Mutating a minibinder against a bacterial GIY-YIG nuclease family protein

The binder covers a mixed surface on its target, a bacterial GIY-YIG nuclease family protein. A loop running into a strand offers backbone for hydrogen bonding, tryptophans, tyrosines and prolines form nonpolar patches, and several arginines supply positive charge. The binder has 67 residues and meets this surface with its second and third helices and the loop between them.

Target sequence: MTIQVHWRYLKPSGDDGWRQIRCLYAYLAPRTREILYIGKAWGATVRERWRRTGKYAFWDDLEKERGIRAHYTLLGDIALPANERLTRELVADIESLLIQRVQPWGNIQCRSSRIPRPGMEVGCHGRWPLQRSQYIDRD

Starting binder sequence: MKEEARKAMEELAEAMRKAGYSEEAIQEVIDLAIETAEMDPDMGLNPNTDNPEVQKAFERFFDELNQ

In silico complex, binder last:
Amino acid sequence: MTIQVHWRYLKPSGDDGWRQIRCLYAYLAPRTREILYIGKAWGATVRERWRRTGKYAFWDDLEKERGIRAHYTLLGDIALPANERLTRELVADIESLLIQRVQPWGNIQCRSSRIPRPGMEVGCHGRWPLQRSQYIDRD
Amino acid sequence: MKEEARKAMEELAEAMRKAGYSEEAIQEVIDLAIETAEMDPDMGLNPNTDNPEVQKAFERFFDELNQ
């Protein structure tokens, strides 16, 4: 299965993307655009997931360990092939593949990786910050 | 910088002081907000905190920068 993820920035206020409940998100370091964390929303909103991150002291740890005091937030909108339906398990498998391939600072510390779906391909588009945009589980 | 943005900047700095941030940290967050707003109006920046007063003041400042 070939899946496309279209990435865009979320503004801090007035952005409907914060209310999305079935998508991916990522936090980026300012200036360098290093991917610090990749996560998913399924049922909870992106805003609720972002607030939960703060309750786990993630931002404090990021400041203490990396000296990073602010972040960009990306929203990843998932597009499937015709006749395919998004499920909780599929979003989790996409998240796991991207975490495994990108190795974000925050996910290694949070141990959020899952075993990817074999043969799945994910293409990242839009504001995705890495040169590599295609991710394949068999690689 | 417009007067409304400057007022919002001062309110952000005060909220951050009350939250215990150093002056160096405050200036860095302000600089990042200005750089981000100038670089790409579609980008968004959030401070690395769960303090609601700092978050609210930052959103106000960033919105004013993009007016």

All structures and changes in binding described here come from computation, and none has been measured. Each candidate is made from the running best, initially the starting design, and compared with it. Mutations are always in the binder.

The first candidate is N48D. Binder loop residue N48 lies against target W59, R69 and A70 and hydrogen bonds to H71 and the backbone of I68 and R69. The candidate ranks about level with the start and is not kept. Aspartate retains most of these contacts, trading the I68 bond for bonds to the backbone of target A70 and H71, so either small polar side chain appears to fit.

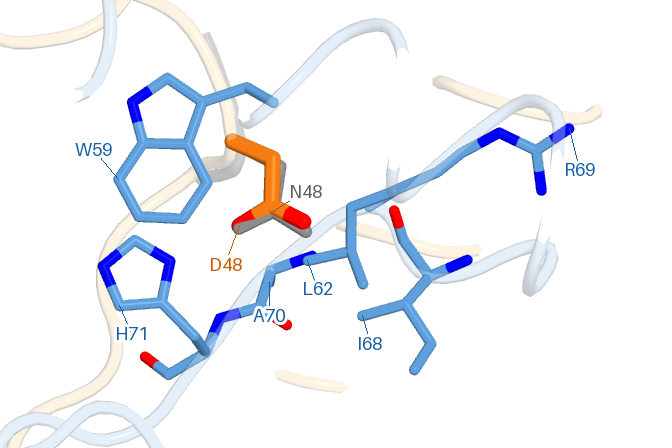
N48D beside target W59, I68, R69, A70 and H71, with the old side chain gray, the new one orange and target residues blue. Each close-up shows one of several predicted models, with close polar atoms joined by dashes; the discussion ignores those that don't recur across predictions.

D42N removes the charge from a loop aspartate that only grazes target Y9 and K11. Predicted binding is essentially unchanged, and the start remains the running best. Asparagine stays just as peripheral, which suggests that little depends on this charge.

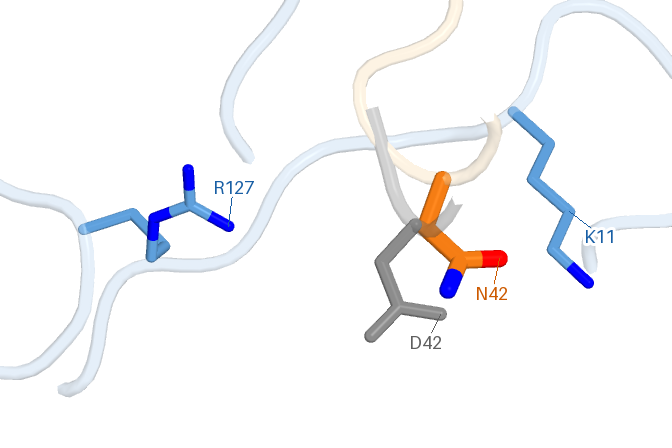
D42N with target K11 and R127.

N46I replaces a loop asparagine that rests on target W50 and H71 and bonds to H71 through its own backbone. The mutation is predicted to strengthen binding and is carried forward in the running best. Isoleucine preserves the backbone bonds and also reaches target P12 and W18, while binder N48 gains a bond to the H71 backbone. These adjustments may help, though the contacts alone do not establish the cause.

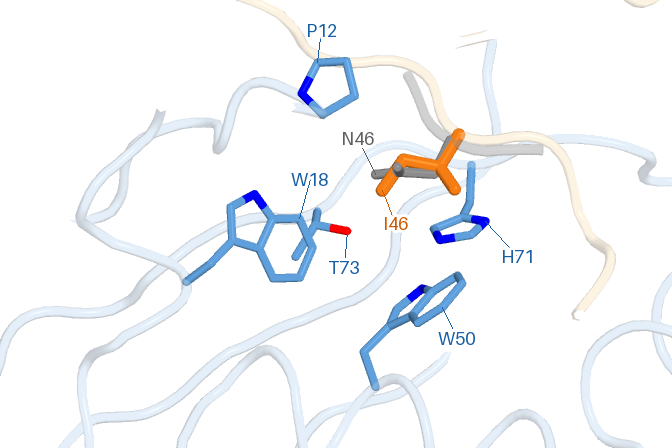
N46I among target P12, W18, W50, H71 and T73.

E10L changes a glutamate in the first helix that has no lasting contact with the target. It performs much like the running best in silico and is set aside. Leucine makes no lasting contact either, consistent with a position outside the interface.

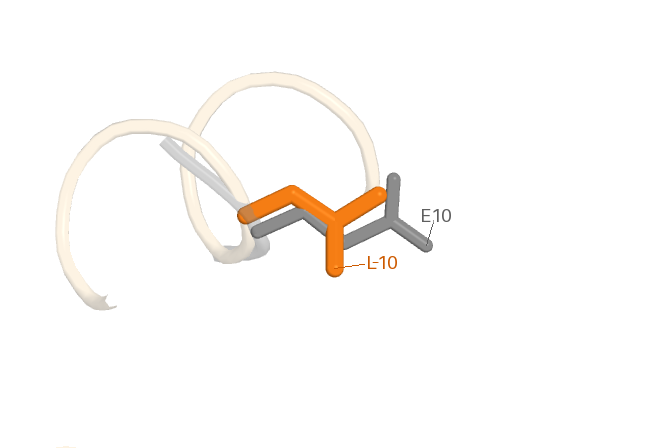
E10L, with no target residue near enough to draw.

G44E adds a side chain to a loop glycine that skims target L10, K11, P12, H71, Y72 and T73. This candidate ranks lower and is dropped. Glutamate settles against target K11 and P12, but binder F62 loses P12 and binder D42 switches its salt bridge from target K11 to R127. The loop probably benefits from glycine's small size or backbone freedom where it passes so close to the target.

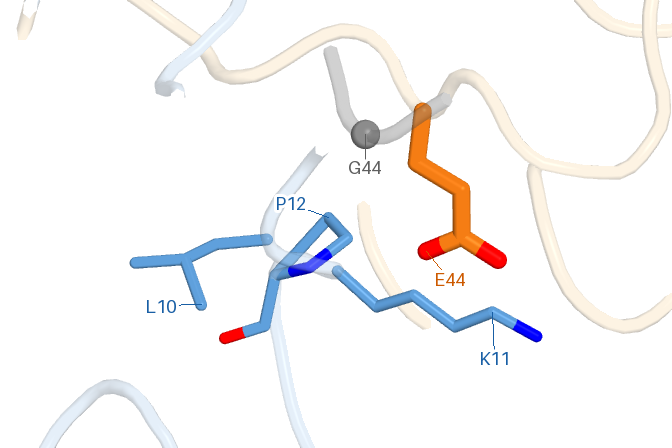
G44E next to target L10, K11 and P12.

L32E puts a charge in the second helix, where leucine leans on target P30 and R31. It is predicted to weaken binding greatly and is not kept. Glutamate still touches both residues and even forms a salt bridge with R31. That ion pair apparently cannot replace a nonpolar contact with the proline ring and the arginine's hydrocarbon stem, perhaps because a carboxylate is costly to pull out of water.

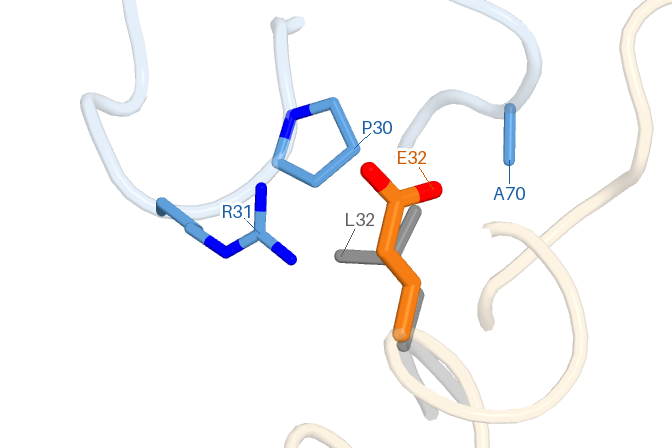
L32E with target P30, R31 and A70.

L32A shortens the same leucine, the partner of target P30 and R31, to a methyl side chain. The candidate underperforms in silico by a wide margin, so leucine stays. Alanine loses P30 and scarcely reaches R31. Being nonpolar and helix-friendly seems insufficient without the length to cover this patch.

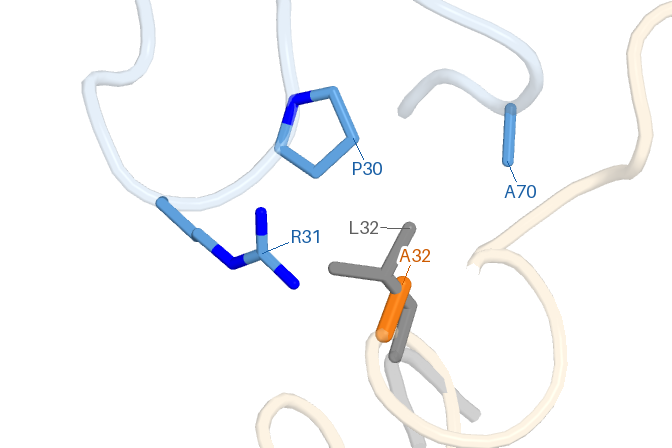
L32A facing target P30, R31 and A70.

E28D trims a glutamate in the second helix that forms a salt bridge with target R69. The ranking hardly moves, and glutamate is retained. Aspartate lies against R69 and pairs with both it and target R31. The extra pairing may be worth little because water competes for charges at a protein surface.

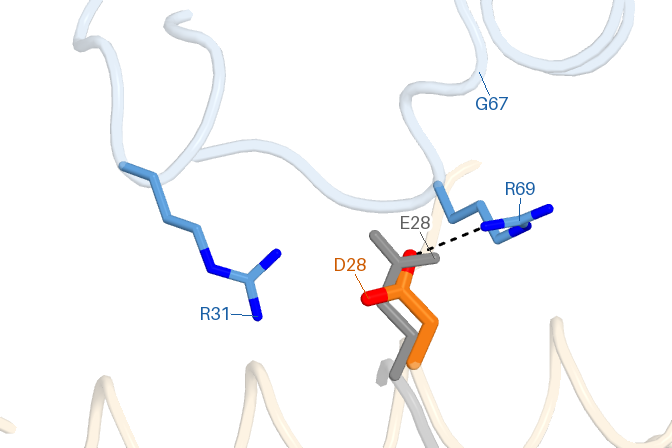
E28D near target R31, G67 and R69.

M43W enlarges a loop methionine that sits against target Y9 and Y72. It ranks below the running best and is discarded. Tryptophan keeps both tyrosines and adds target R33, while binder N48 loses its bond to the target H71 backbone and binder E28 moves from target R69 to R31. A rigid, bulky ring may fit the tyrosines less comfortably than flexible methionine does.

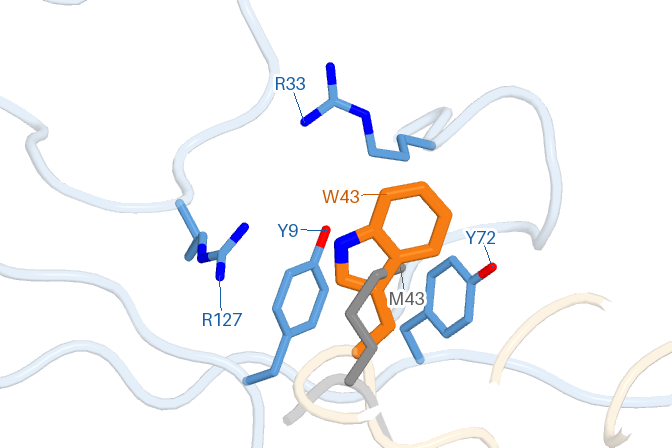
M43W with target Y9, R33, Y72 and R127.

I46S puts a small polar residue in place of the isoleucine touching target P12, W18, W50 and H71. Binding is predicted to stay about the same, and isoleucine remains. Serine gives up the proline and both tryptophans but keeps the backbone bonds to H71, while binder L45 and D50 regain contact with target H71 and G54, respectively. Covering the tryptophans therefore appears dispensable.

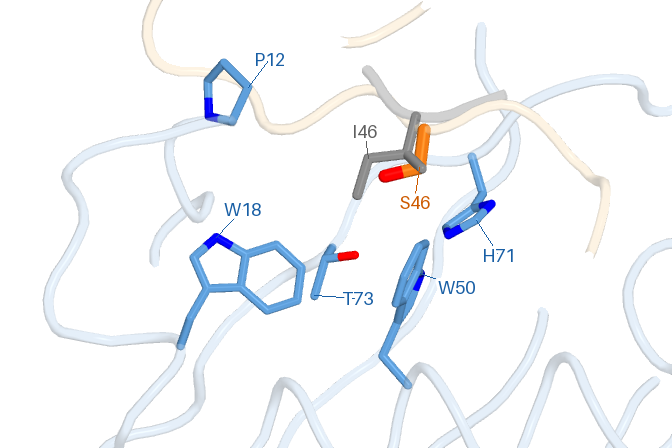
I46S beside target P12, W18, W50 and H71.

D42E lengthens the loop aspartate, which in the running best forms a salt bridge with target K11. The two designs rank about equally, so the mutation is left out. Glutamate only brushes target Y9 and K11, and binder E28 picks up a salt bridge with target R31. The K11 pairing seems minor or easily offset.

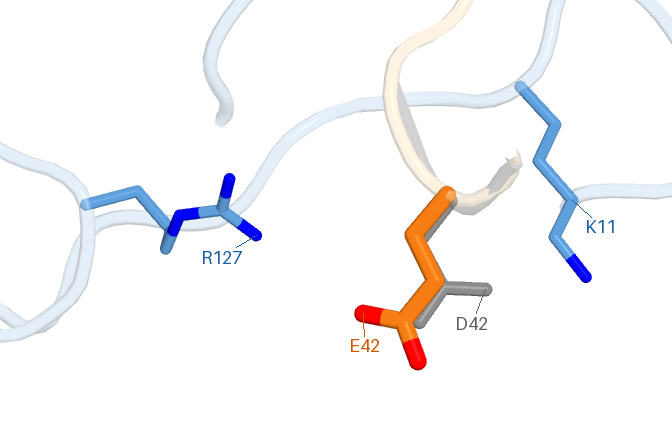
D42E near target K11 and R127.

L32Y swaps the leucine on target P30 and R31 for an aromatic residue. It is predicted to weaken binding, though less severely than glutamate or alanine, and is dropped. Tyrosine holds both contacts and extends to target A70. Together, these substitutions suggest that the site prefers a medium-sized aliphatic shape to a long, flat ring with a polar tip.

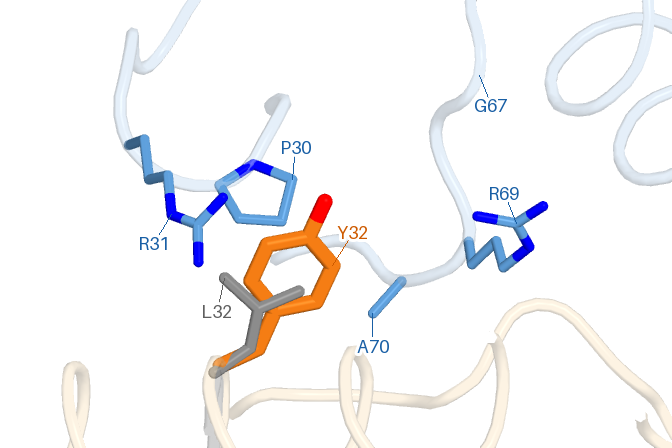
L32Y among target P30, R31, R69 and A70.

I46L moves the branch point of the isoleucine that meets target P12, W18, W50 and H71. The candidate roughly matches the running best in silico and does not replace it. Leucine still covers the proline and tryptophans and keeps the backbone bonds to H71, though it no longer rests against that residue. The position appears to have room for either isomer.

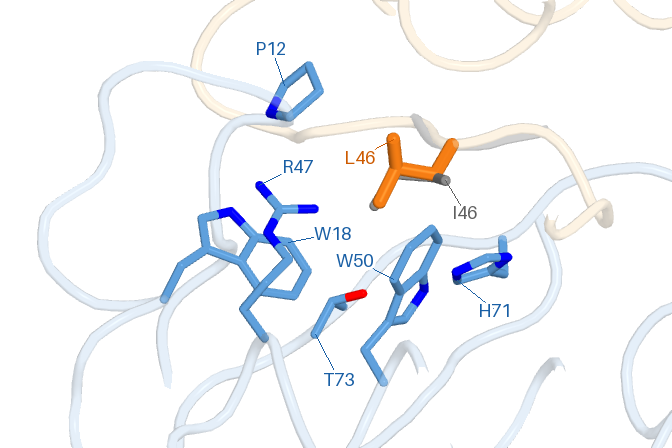
I46L with target P12, W18, W50 and H71.

M43A cuts back the methionine lying on target Y9 and Y72. This candidate underperforms in silico, and methionine stays. Alanine still touches both tyrosines, and nearby salt bridges rearrange, with binder D40 gaining target R33 and binder D42 leaving target K11 for R127. A methyl group probably covers too little of the rings, and since tryptophan also ranks lower, an intermediate size seems preferred.

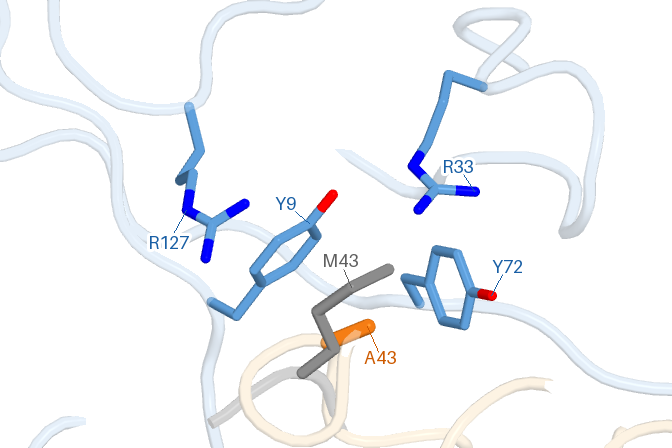
M43A beside target Y9, R33, Y72 and R127.

E35M replaces a glutamate in the second helix that is paired with target R31. There is no appreciable change in predicted binding, and the running best stands. Methionine makes only glancing contact with target P30, R31 and Y72, while binder E28 shifts its salt bridge from target R69 to R31. That shift may compensate for the lost pair.

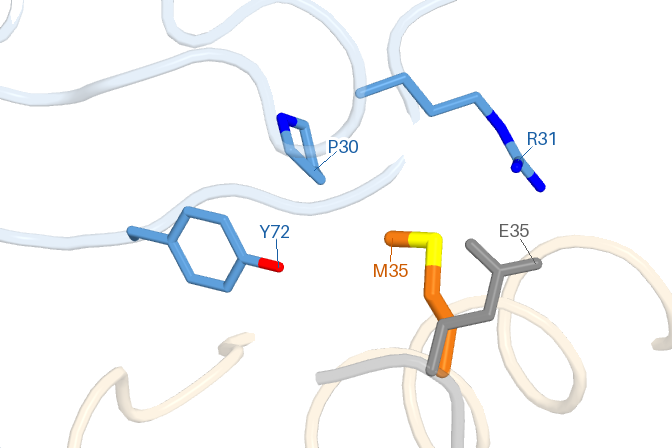
E35M with target P30, R31 and Y72.

I46V removes one carbon from the isoleucine in contact with target P12, W18, W50 and H71. It ranks lower and is not carried forward. Valine loses P12 but keeps the other contacts and the backbone bonds. Serine loses more contact without a penalty, so the contacts do not explain this result.

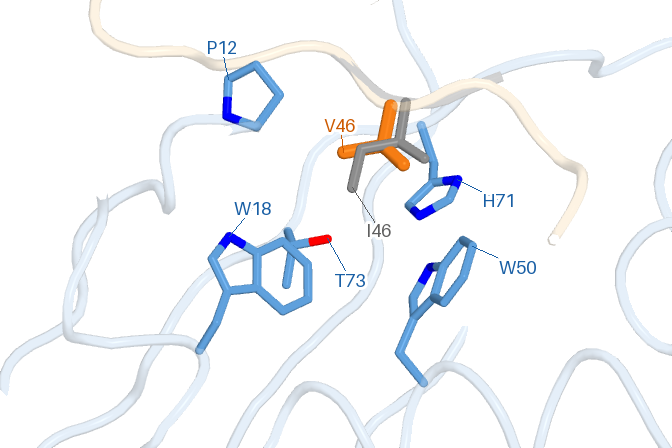
I46V among target P12, W18, W50 and H71.

L12F introduces an aromatic ring in the first helix, at a leucine with no persistent target contact. The candidate outperforms the running best in silico and takes its place, now carrying L12F+N46I. Phenylalanine does not engage the target either. Elsewhere, binder D50 meets target G54 and approaches the like-charged target D60, and binder N48 loses its bond to the target H71 backbone. These changes do not explain the gain, which might arise from altered packing within the binder.

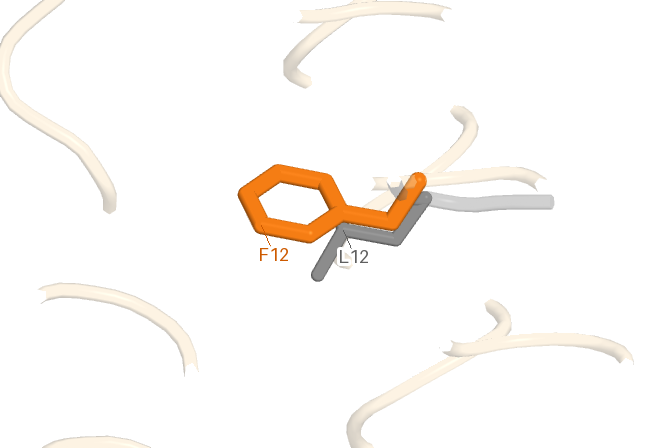
L12F, with no target residue close enough to show.

N66L changes an asparagine near the end of the third helix that makes no sustained contact with the target. It ranks alongside the running best and is not adopted. Leucine also stays off the target. Binder D42 loses its salt bridge with target K11 and binder D50 moves away from target D60, effects that may be small or may cancel.

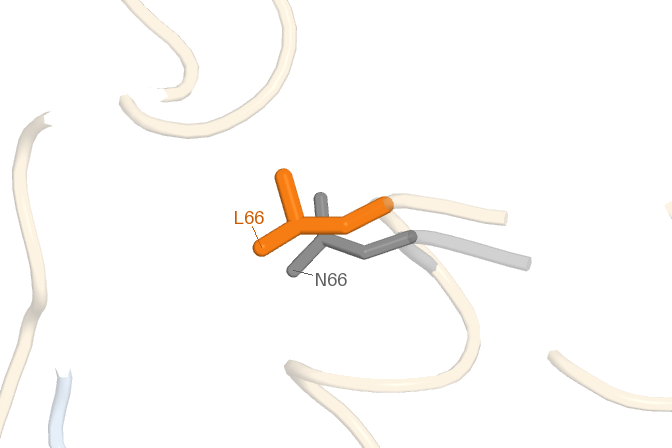
N66L, with no target residue within drawing range.

E28S removes the glutamate that lies along target R69 and forms a salt bridge with it. Predicted binding holds roughly steady, and the running best is unchanged. Serine hardly reaches R69, which suggests, as the aspartate variant does, that ion pairing from this position contributes little.

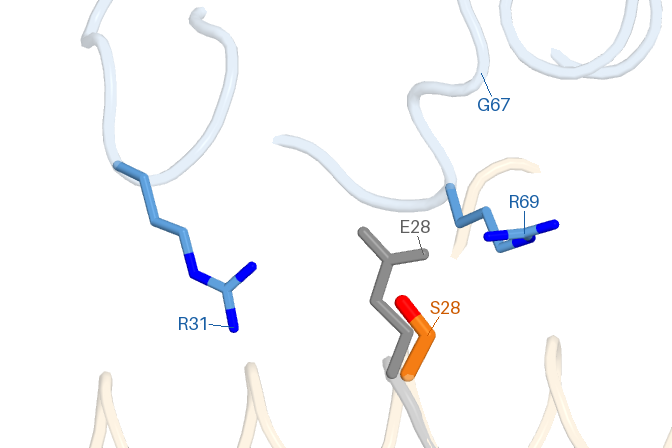
E28S near target R31, G67 and R69.

The best design overall is L12F+N46I, which ranks higher than the start and has a confidently predicted interface.

Final binder sequence: MKEEARKAMEEFAEAMRKAGYSEEAIQEVIDLAIETAEMDPDMGLIPNTDNPEVQKAFERFFDELNQ

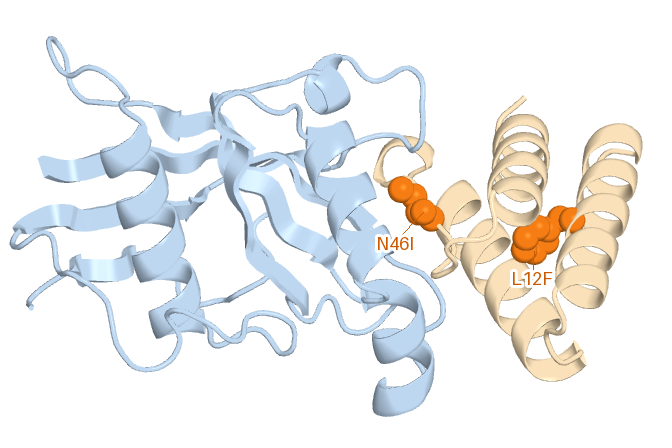
The whole final complex, with the target pale blue, the binder pale orange and the side chains of L12F+N46I as orange spheres.

The predictions favor a binder that fits this target's nonpolar patches with side chains of moderate size. The clearest preference is for leucine at binder position 32, against target P30 and R31, where alanine and glutamate are very costly and tyrosine also ranks lower. Binder position 43 favors flexible methionine over alanine or tryptophan against target Y9 and Y72, and position 44 favors glycine over glutamate.

Binder positions 46 and 48 make backbone bonds to target H71 and R69, respectively, in every variant tried there. Isoleucine, leucine and serine fare similarly at 46, while asparagine and valine rank below isoleucine, and 48 accepts asparagine or aspartate. Binder L45 and F62 add nonpolar contacts, but their preferences are untested. Away from the interface, phenylalanine is favored over leucine at binder position 12.

The salt bridges from binder positions 28, 35 and 42 can each be given up singly with little predicted effect. What the predictions advise against is trading the nonpolar fit at 32 for an ion pair, shrinking or enlarging the side chains at 32 and 43, and placing a long acidic side chain at 44.